Student: The target is a DUF4279 domain-containing protein from Bacteroidota, with this sequence: MTRIKLTFIIYGDMFNIDEFSEIINISPTDFAYKGDKLKFRVSTDTFWKYSFKDITSLYIGDSLKPLEKIVSPRIEEISSFIHKNNLKSIMRFKVETNKEPSPAIVFDNNIVKLLYKLNASIDLDLYIYD

The starting minibinder is: NDFNSINGGPLELKSSDGGTETIPPSLVNDKDPDKYAEKVIKLLVKRVSEKPLGSSVSAAFDSDEFVYRVKATKTKDGKIYVRIEVEEAKQ

Folding the sequences together gives this model.
């Protein structure tokens, strides 16, 4: 069985978290300003994160659909904010799976274009159980 | 399948120990660039899983529109982490 959790993150030196939340039209699930005191450390950057609900799927692209729906109508404004503020983004997938069947790690051309517009990289945390 | 590594050569895997491996096209060729990328990612995961803790294996390849840089790392606790970066080709 394969479980997939997507977390979308933007980060950089400094940006207005409330402004970004309004632009993307959702509230973050976690955030901090650079210098904020966290549980055991001080944040070294400003970040905005949204963690999506886990899904059962062999297809990583299925976990991106909710994010795509949020971002696509506002992509130019989101992209402009990211660029103007010199930000980067991460699409982080936590994948818990068995060796067989292996998950499909496919990002179609539309998703790749989205990654480029968001200045995004992909992080895959793979937990493979027997 | 017309996809090649950067500069049109065969796909090369680079290891953190300094080694390189040239990949036969039959292991990764696909008409669909998305399937090619998937095969490369899975190959990197397989190769790094065979290496000591803390090792990484990387590759780069391109499509008509994008350049992909992929790195798989086996962490010190045995977890596998993959980083994928995408750039616009033709810059």
């Amino acid at each position: 069985m394969t479980r997939i959790k997507l977390t979308f993150i933007i980060y950089g030196d400094m940006f207005n978290i409330d402004e970004f939340s309004e632009i993307i039209n959702i509230s973050p699930t976690d955030f901090a300003y650079k210098g904020d005191k966290l549980k055991f450390r001080v944040s070294t950057d400003t970040f905005w994160k949204y963690s999506f609900k886990d899904i059962t799927s062999l297809y990583i692209g299925d976990s991106l659909k909710p994010l795509e729906k949020i971002v696509s109508p506002r992509i130019e404004e989101i992209s402009s904010f990211i660029h103007k503020n010199n930000l980067k983004s991460i699409m982080r997938f936590k994948v818990e799976t068995n060796k067989e069947p292996s998950p499909a790690i496919v990002f179609d051309n539309n998703i790749v274009k989205l990654l480029y517009k968001l200045n995004a990289s992909i992080d895959l945390d793979l937990y493979i159980y027997d | 399948n017309d996809f090649n590594s950067i500069n049109g050569g065969p796909l090369e895997l680079k290891s953190s120990d300094g080694g390189t491996e040239t990949i036969p096209p039959s292991l990764v060729n696909d008409k669909d660039p998305d399937k090619y990328a998937e095969k490369v990612i899975k190959l990197l995961v397989k190769r790094v899983s065979e290496k000591p803790l803390g090792s990484s294996v990387s590759a780069a390849f391109d499509s008509d529109e994008f350049v992909y840089r992929v790195k798989a790392t086996k962490t010190k606790d045995g977890k596998i982490y993959v980083r994928i970066e995408v750039e616009e080709a033709k810059q």

Tutor: All the structures and binding outcomes here are computed predictions, not laboratory measurements.

Student: What happens with the binder mutations D34->I and R83->L?

Tutor: That variant ranks far worse than the start, which remains our reference, the best design so far. D34, in the binder's first helix, rests against target F107 and D108. R83, in its fifth strand, forms a hydrogen bond with target S121 and a salt bridge with D123. Leucine can make neither, which may matter, but the variant has no reliable placement and either mutation could be responsible.

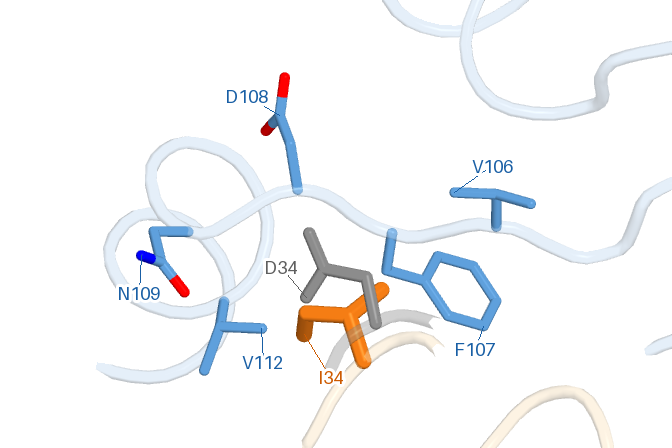
Binder D34->I, with the old side chain gray, the new one orange, and target residues including F107 and D108 blue. Dashes in these pictures mark polar contacts in a single prediction; some don't hold up in repeat predictions, and the text doesn't count them.

Student: What about E38->Y, further along that helix?

Tutor: It ranks worse. E38 lies against target A104, I105 and V106, and hydrogen-bonds to the I105 backbone. A bulky ring may fit this loop poorly, though the tyrosine's position is uncertain.

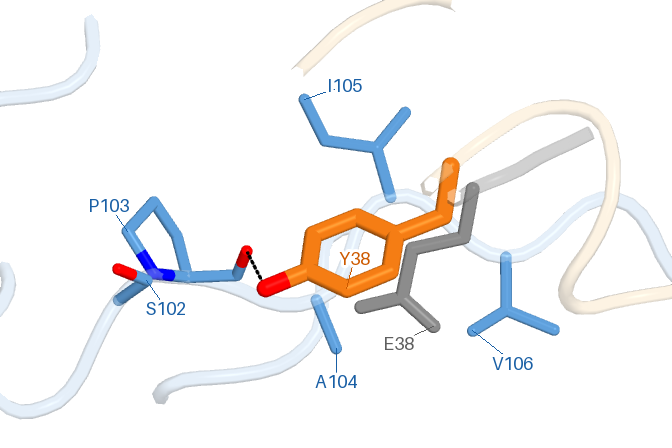
Binder E38->Y beside target A104, I105 and V106.

Student: And I41->Q, in the same helix?

Tutor: Far worse than the reference. I41 makes a hydrophobic contact with target I105. The variant cannot be placed with confidence, but burying a polar amide there would plausibly be costly.

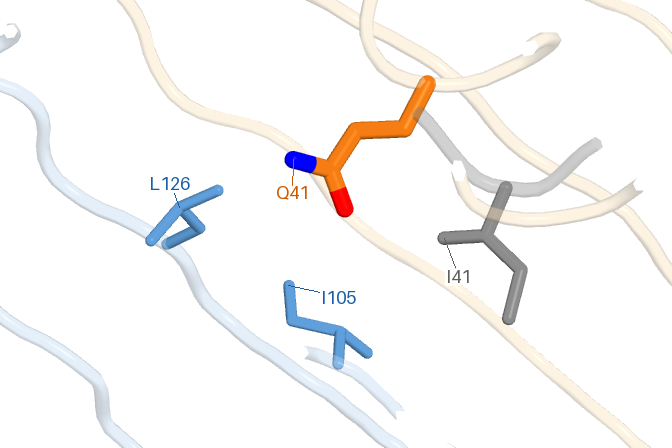
Binder I41->Q with target I105 and L126.

Student: How does I41->V fare together with E65->D?

Tutor: The pair ranks worse. Both mutations shorten a side chain: I41 meets target I105, while E65, in a binder loop, forms a salt bridge with target K113. Lost reach is a possible cause, but there is no dependable model of this complex, and the effects cannot be separated.

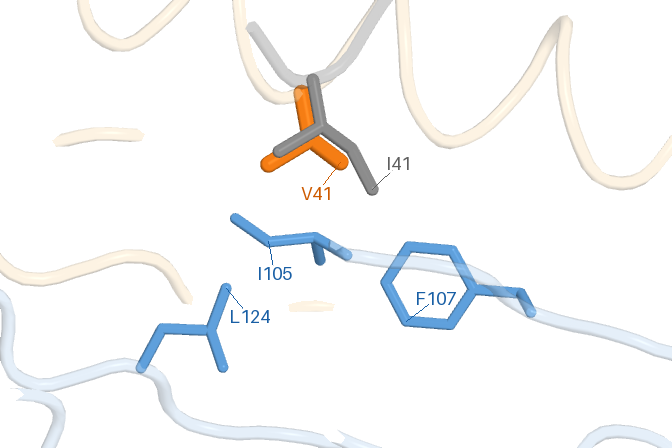
Binder I41->V near target I105, F107 and L124.

Student: Suppose the fifth strand takes V82->Y and E88->W.

Tutor: Then the design ranks far worse. V82 pairs backbone to backbone with target L124 and nestles against it, while E88 touches and hydrogen-bonds to target Y116. Large rings might crowd either site, although how this variant would sit is unresolved.

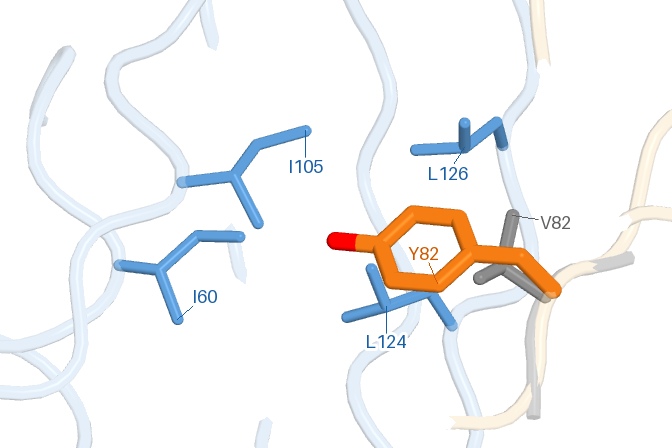
Binder V82->Y, laid onto the earlier design's pose, with target I60, I105, L124 and L126.

Student: What do D34->M and F66->V do?

Tutor: They rank worse. Besides altering the contact with target F107 and D108, this removes the F66 ring, which reaches from the binder's fourth strand to V112, K113 and Y116 on a target helix. Valine probably covers less of that surface, but the arrangement is uncertain and neither mutation is isolated.

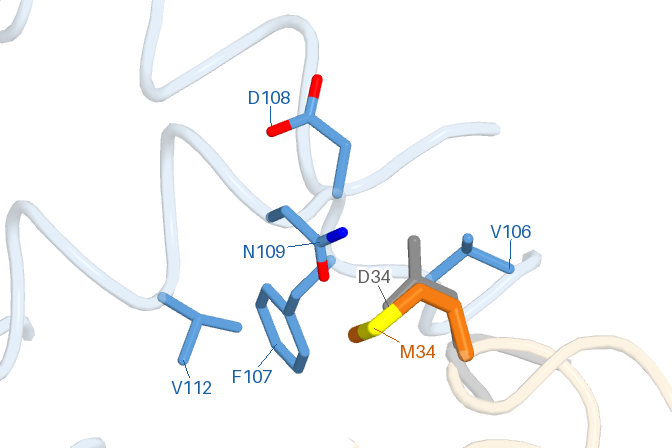
Binder D34->M near target F107, D108 and N109.

Student: And D34->A alone?

Tutor: This ranks far better and becomes the reference. Where aspartate presses against target F107 and D108, alanine only grazes V106, F107 and D108. Binder V86 also gains contact with target V112. Removing a negative charge beside the acidic D108 may be the benefit. Isoleucine and methionine remove it too, but they are larger and come with other mutations.

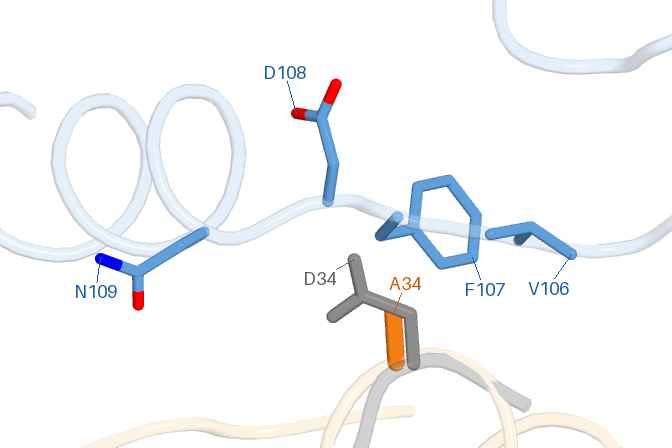
Binder D34->A beside target V106, F107 and D108.

Student: With A34 in place, what comes of F66->Q and R83->K?

Tutor: A far worse ranking, so neither is kept. Glutamine replaces the ring lying on the target helix, and lysine replaces the arginine paired with target D123. Lysine keeps the charge but lacks arginine's broad hydrogen-bonding group. Either loss could count, and the prediction offers no trustworthy geometry to decide between them.

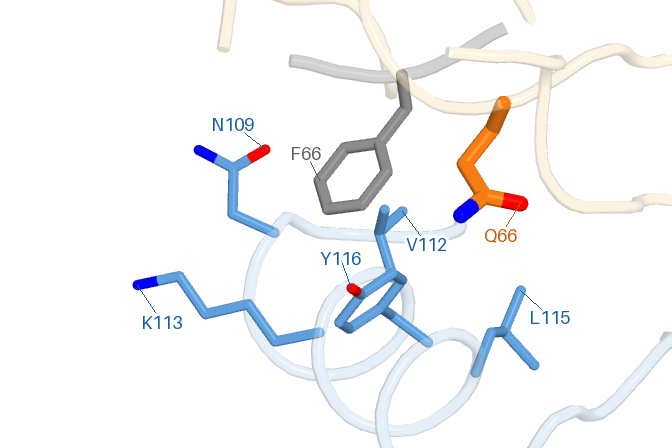
Binder F66->Q with target V112, K113 and Y116.

Student: How about V45->I, D62->E and Y81->R?

Tutor: The variant ranks better, and all three pass into the reference. In the fifth strand, Y81 touches and hydrogen-bonds to target D123, whereas R81 forms a salt bridge with target D125. A positive charge plausibly suits this acidic strand. Binder position 45, in the first helix, contacts target L126 before and after, and position 62, in the third strand, has no lasting target contact either way. No mutation can take sole credit.

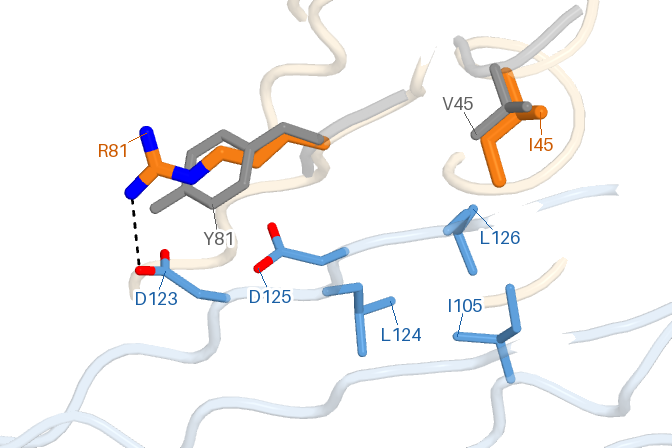
Binder Y81->R and V45->I with target D123, D125 and L126.

Student: What does F66->R do by itself?

Tutor: It ranks worse, so F66 stays. Arginine still touches target V112 and adds a hydrogen bond to N109, but gives up the ring's contacts with K113 and Y116. Binder I84 gains contact with target L124. However, binder E65 and E88 lose hydrogen bonds to target N109 and Y116 respectively, and binder Y68 leaves target V112. This suggests the helix prefers a broad hydrophobic partner, consistent with the valine and glutamine variants.

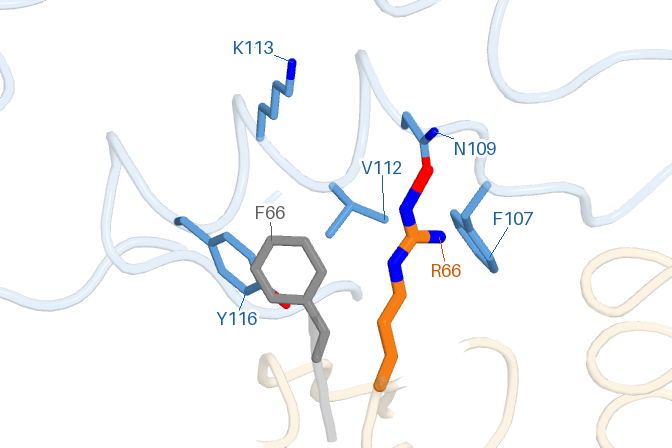
Binder F66->R among target N109, V112, K113 and Y116.

Student: And A37->L with K79->R?

Tutor: Together they rank better, giving a new reference. In the fifth strand, K79 touches and hydrogen-bonds to target Y127; R79 lies against both Y127 and D125, forming a salt bridge with the latter. In the first helix, A37 has no persistent contact, while L37 brushes target F107 and V112.

Nearby contacts shift too. Binder D32 gains a hydrogen bond to target N109, and binder A34 and I41 settle against target D108 and F107 respectively. Binder E38 loses its contact and hydrogen bond with target I105, and binder K42 its hydrogen bond to the target's P103 backbone. Charge pairing, hydrophobic contact or both could explain the gain.

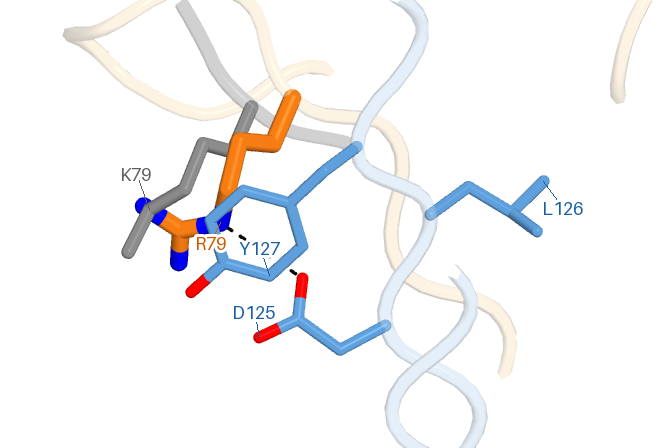
Binder K79->R beside target D125, L126 and Y127.

Student: What is the effect of I80->V, in the fifth strand?

Tutor: The ranking is about level, and the reference stands. Both residues touch target L126 and share a backbone hydrogen bond with it. Binder I45 also picks up contact with L126, perhaps offsetting the smaller side chain.

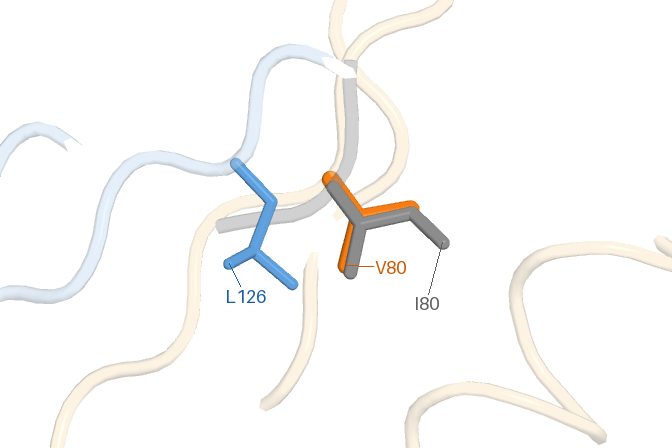
Binder I80->V with target L126.

Student: And V86->I, further along that strand?

Tutor: It ranks about the same and is not kept. Valine contacts target L115 and Y116, while isoleucine contacts V112 and L115. Binder L37 and I45 gain packing against target F107 and L126 respectively, yet these added contacts bring no clear advantage.

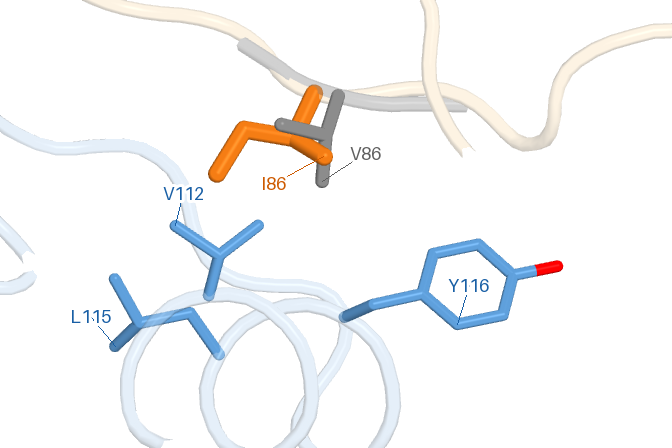
Binder V86->I near target V112, L115 and Y116.

Student: What about P52->E, T73->V and I84->L?

Tutor: Essentially no change in rank, so the reference holds. Binder positions 52, in a loop, and 73, in the fourth strand, make no stable target contact in either form. In the fifth strand, L84 keeps isoleucine's backbone hydrogen bond and packing with target I122, though not its contact with F107.

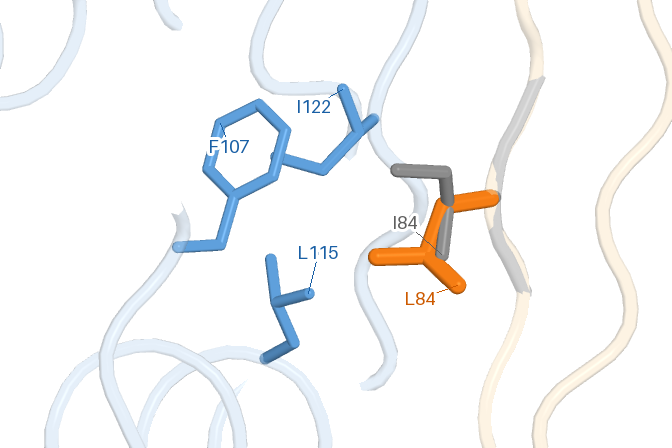
Binder I84->L with target F107, L115 and I122.

Student: And if I84->L comes with N4->D and I6->P instead?

Tutor: That also ranks about even and is not carried forward. Binder loop positions 4 and 6 have no consistent target contact before or after. L84 again holds target I122, this time trading F107 for L115. Binder V82 loses its packing against target L124, while binder R81 moves away from the like charge of target R92. Those changes may roughly cancel.

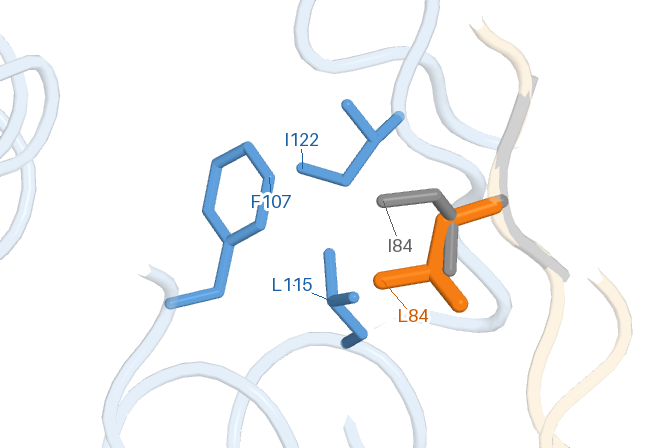
Binder I84->L in this variant, beside target F107, L115 and I122.

Student: How does V82->I compare?

Tutor: It roughly ties with the reference, so V82 remains. Both residues lie against target L124 and pair with its backbone. This strand position seems to tolerate a slightly larger branched side chain without profiting from it.

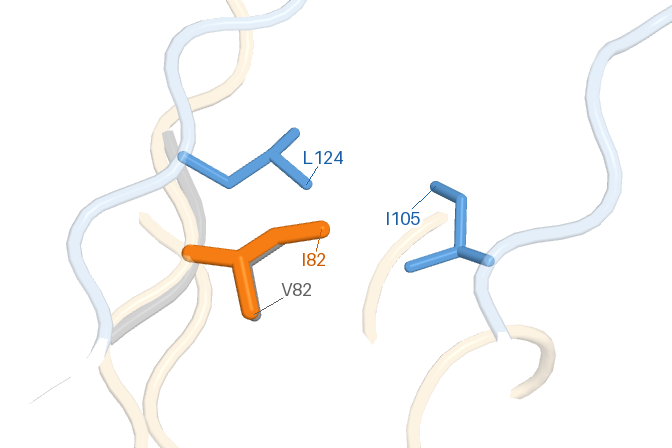
Binder V82->I near target I105 and L124.

Student: Which design ranks best overall?

Tutor: The one carrying D34->A, A37->L, V45->I, D62->E, K79->R and Y81->R. It ranks far better than the start, and its interface is predicted with confidence. Its sequence is: NDFNSINGGPLELKSSDGGTETIPPSLVNDKDPAKYLEKVIKLLIKRVSEKPLGSSVSAAFESDEFVYRVKATKTKDGRIRVRIEVEEAKQ

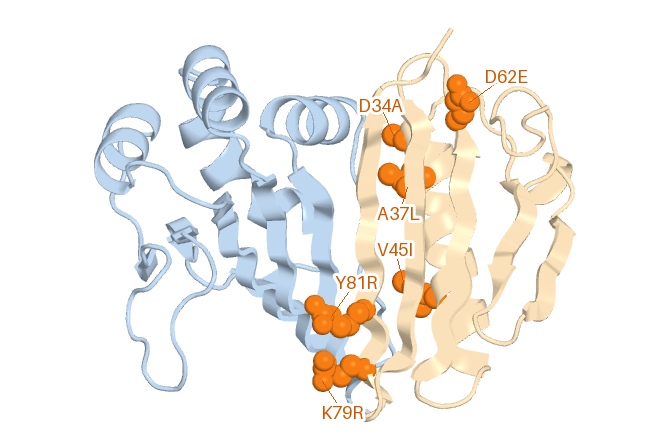
The whole final complex, with the target pale blue, the binder pale orange, and side chains that differ from the start as orange spheres.

Student: So what does this target want from a binder?

Tutor: The predictions favor a binder strand whose backbone pairs with target L126, L124 and I122, through positions 80, 82 and 84. Aliphatic side chains suit those sites and position 86, and conservative swaps change little. The favored designs also put arginines at binder positions 79 and 81, toward target D125 and D123, although R81 sits near the target's positive R92. They retain R83, which hydrogen-bonds to target S121.

Against the target helix bearing V112 and Y116, the predictions favor the binder's aromatic F66, supported by Y68, V86 and a hydrogen bond from E88. Along the target loop from I105 to D108, they favor hydrophobic I41, glutamate over tyrosine at 38, and a small, uncharged residue at 34.

They argue against aspartate at binder position 34 and polar replacements at 41 or 66. With less certainty, because those mutations come in pairs, they also argue against replacing R83, shortening I41 and E65, or putting large rings at 82 and 88.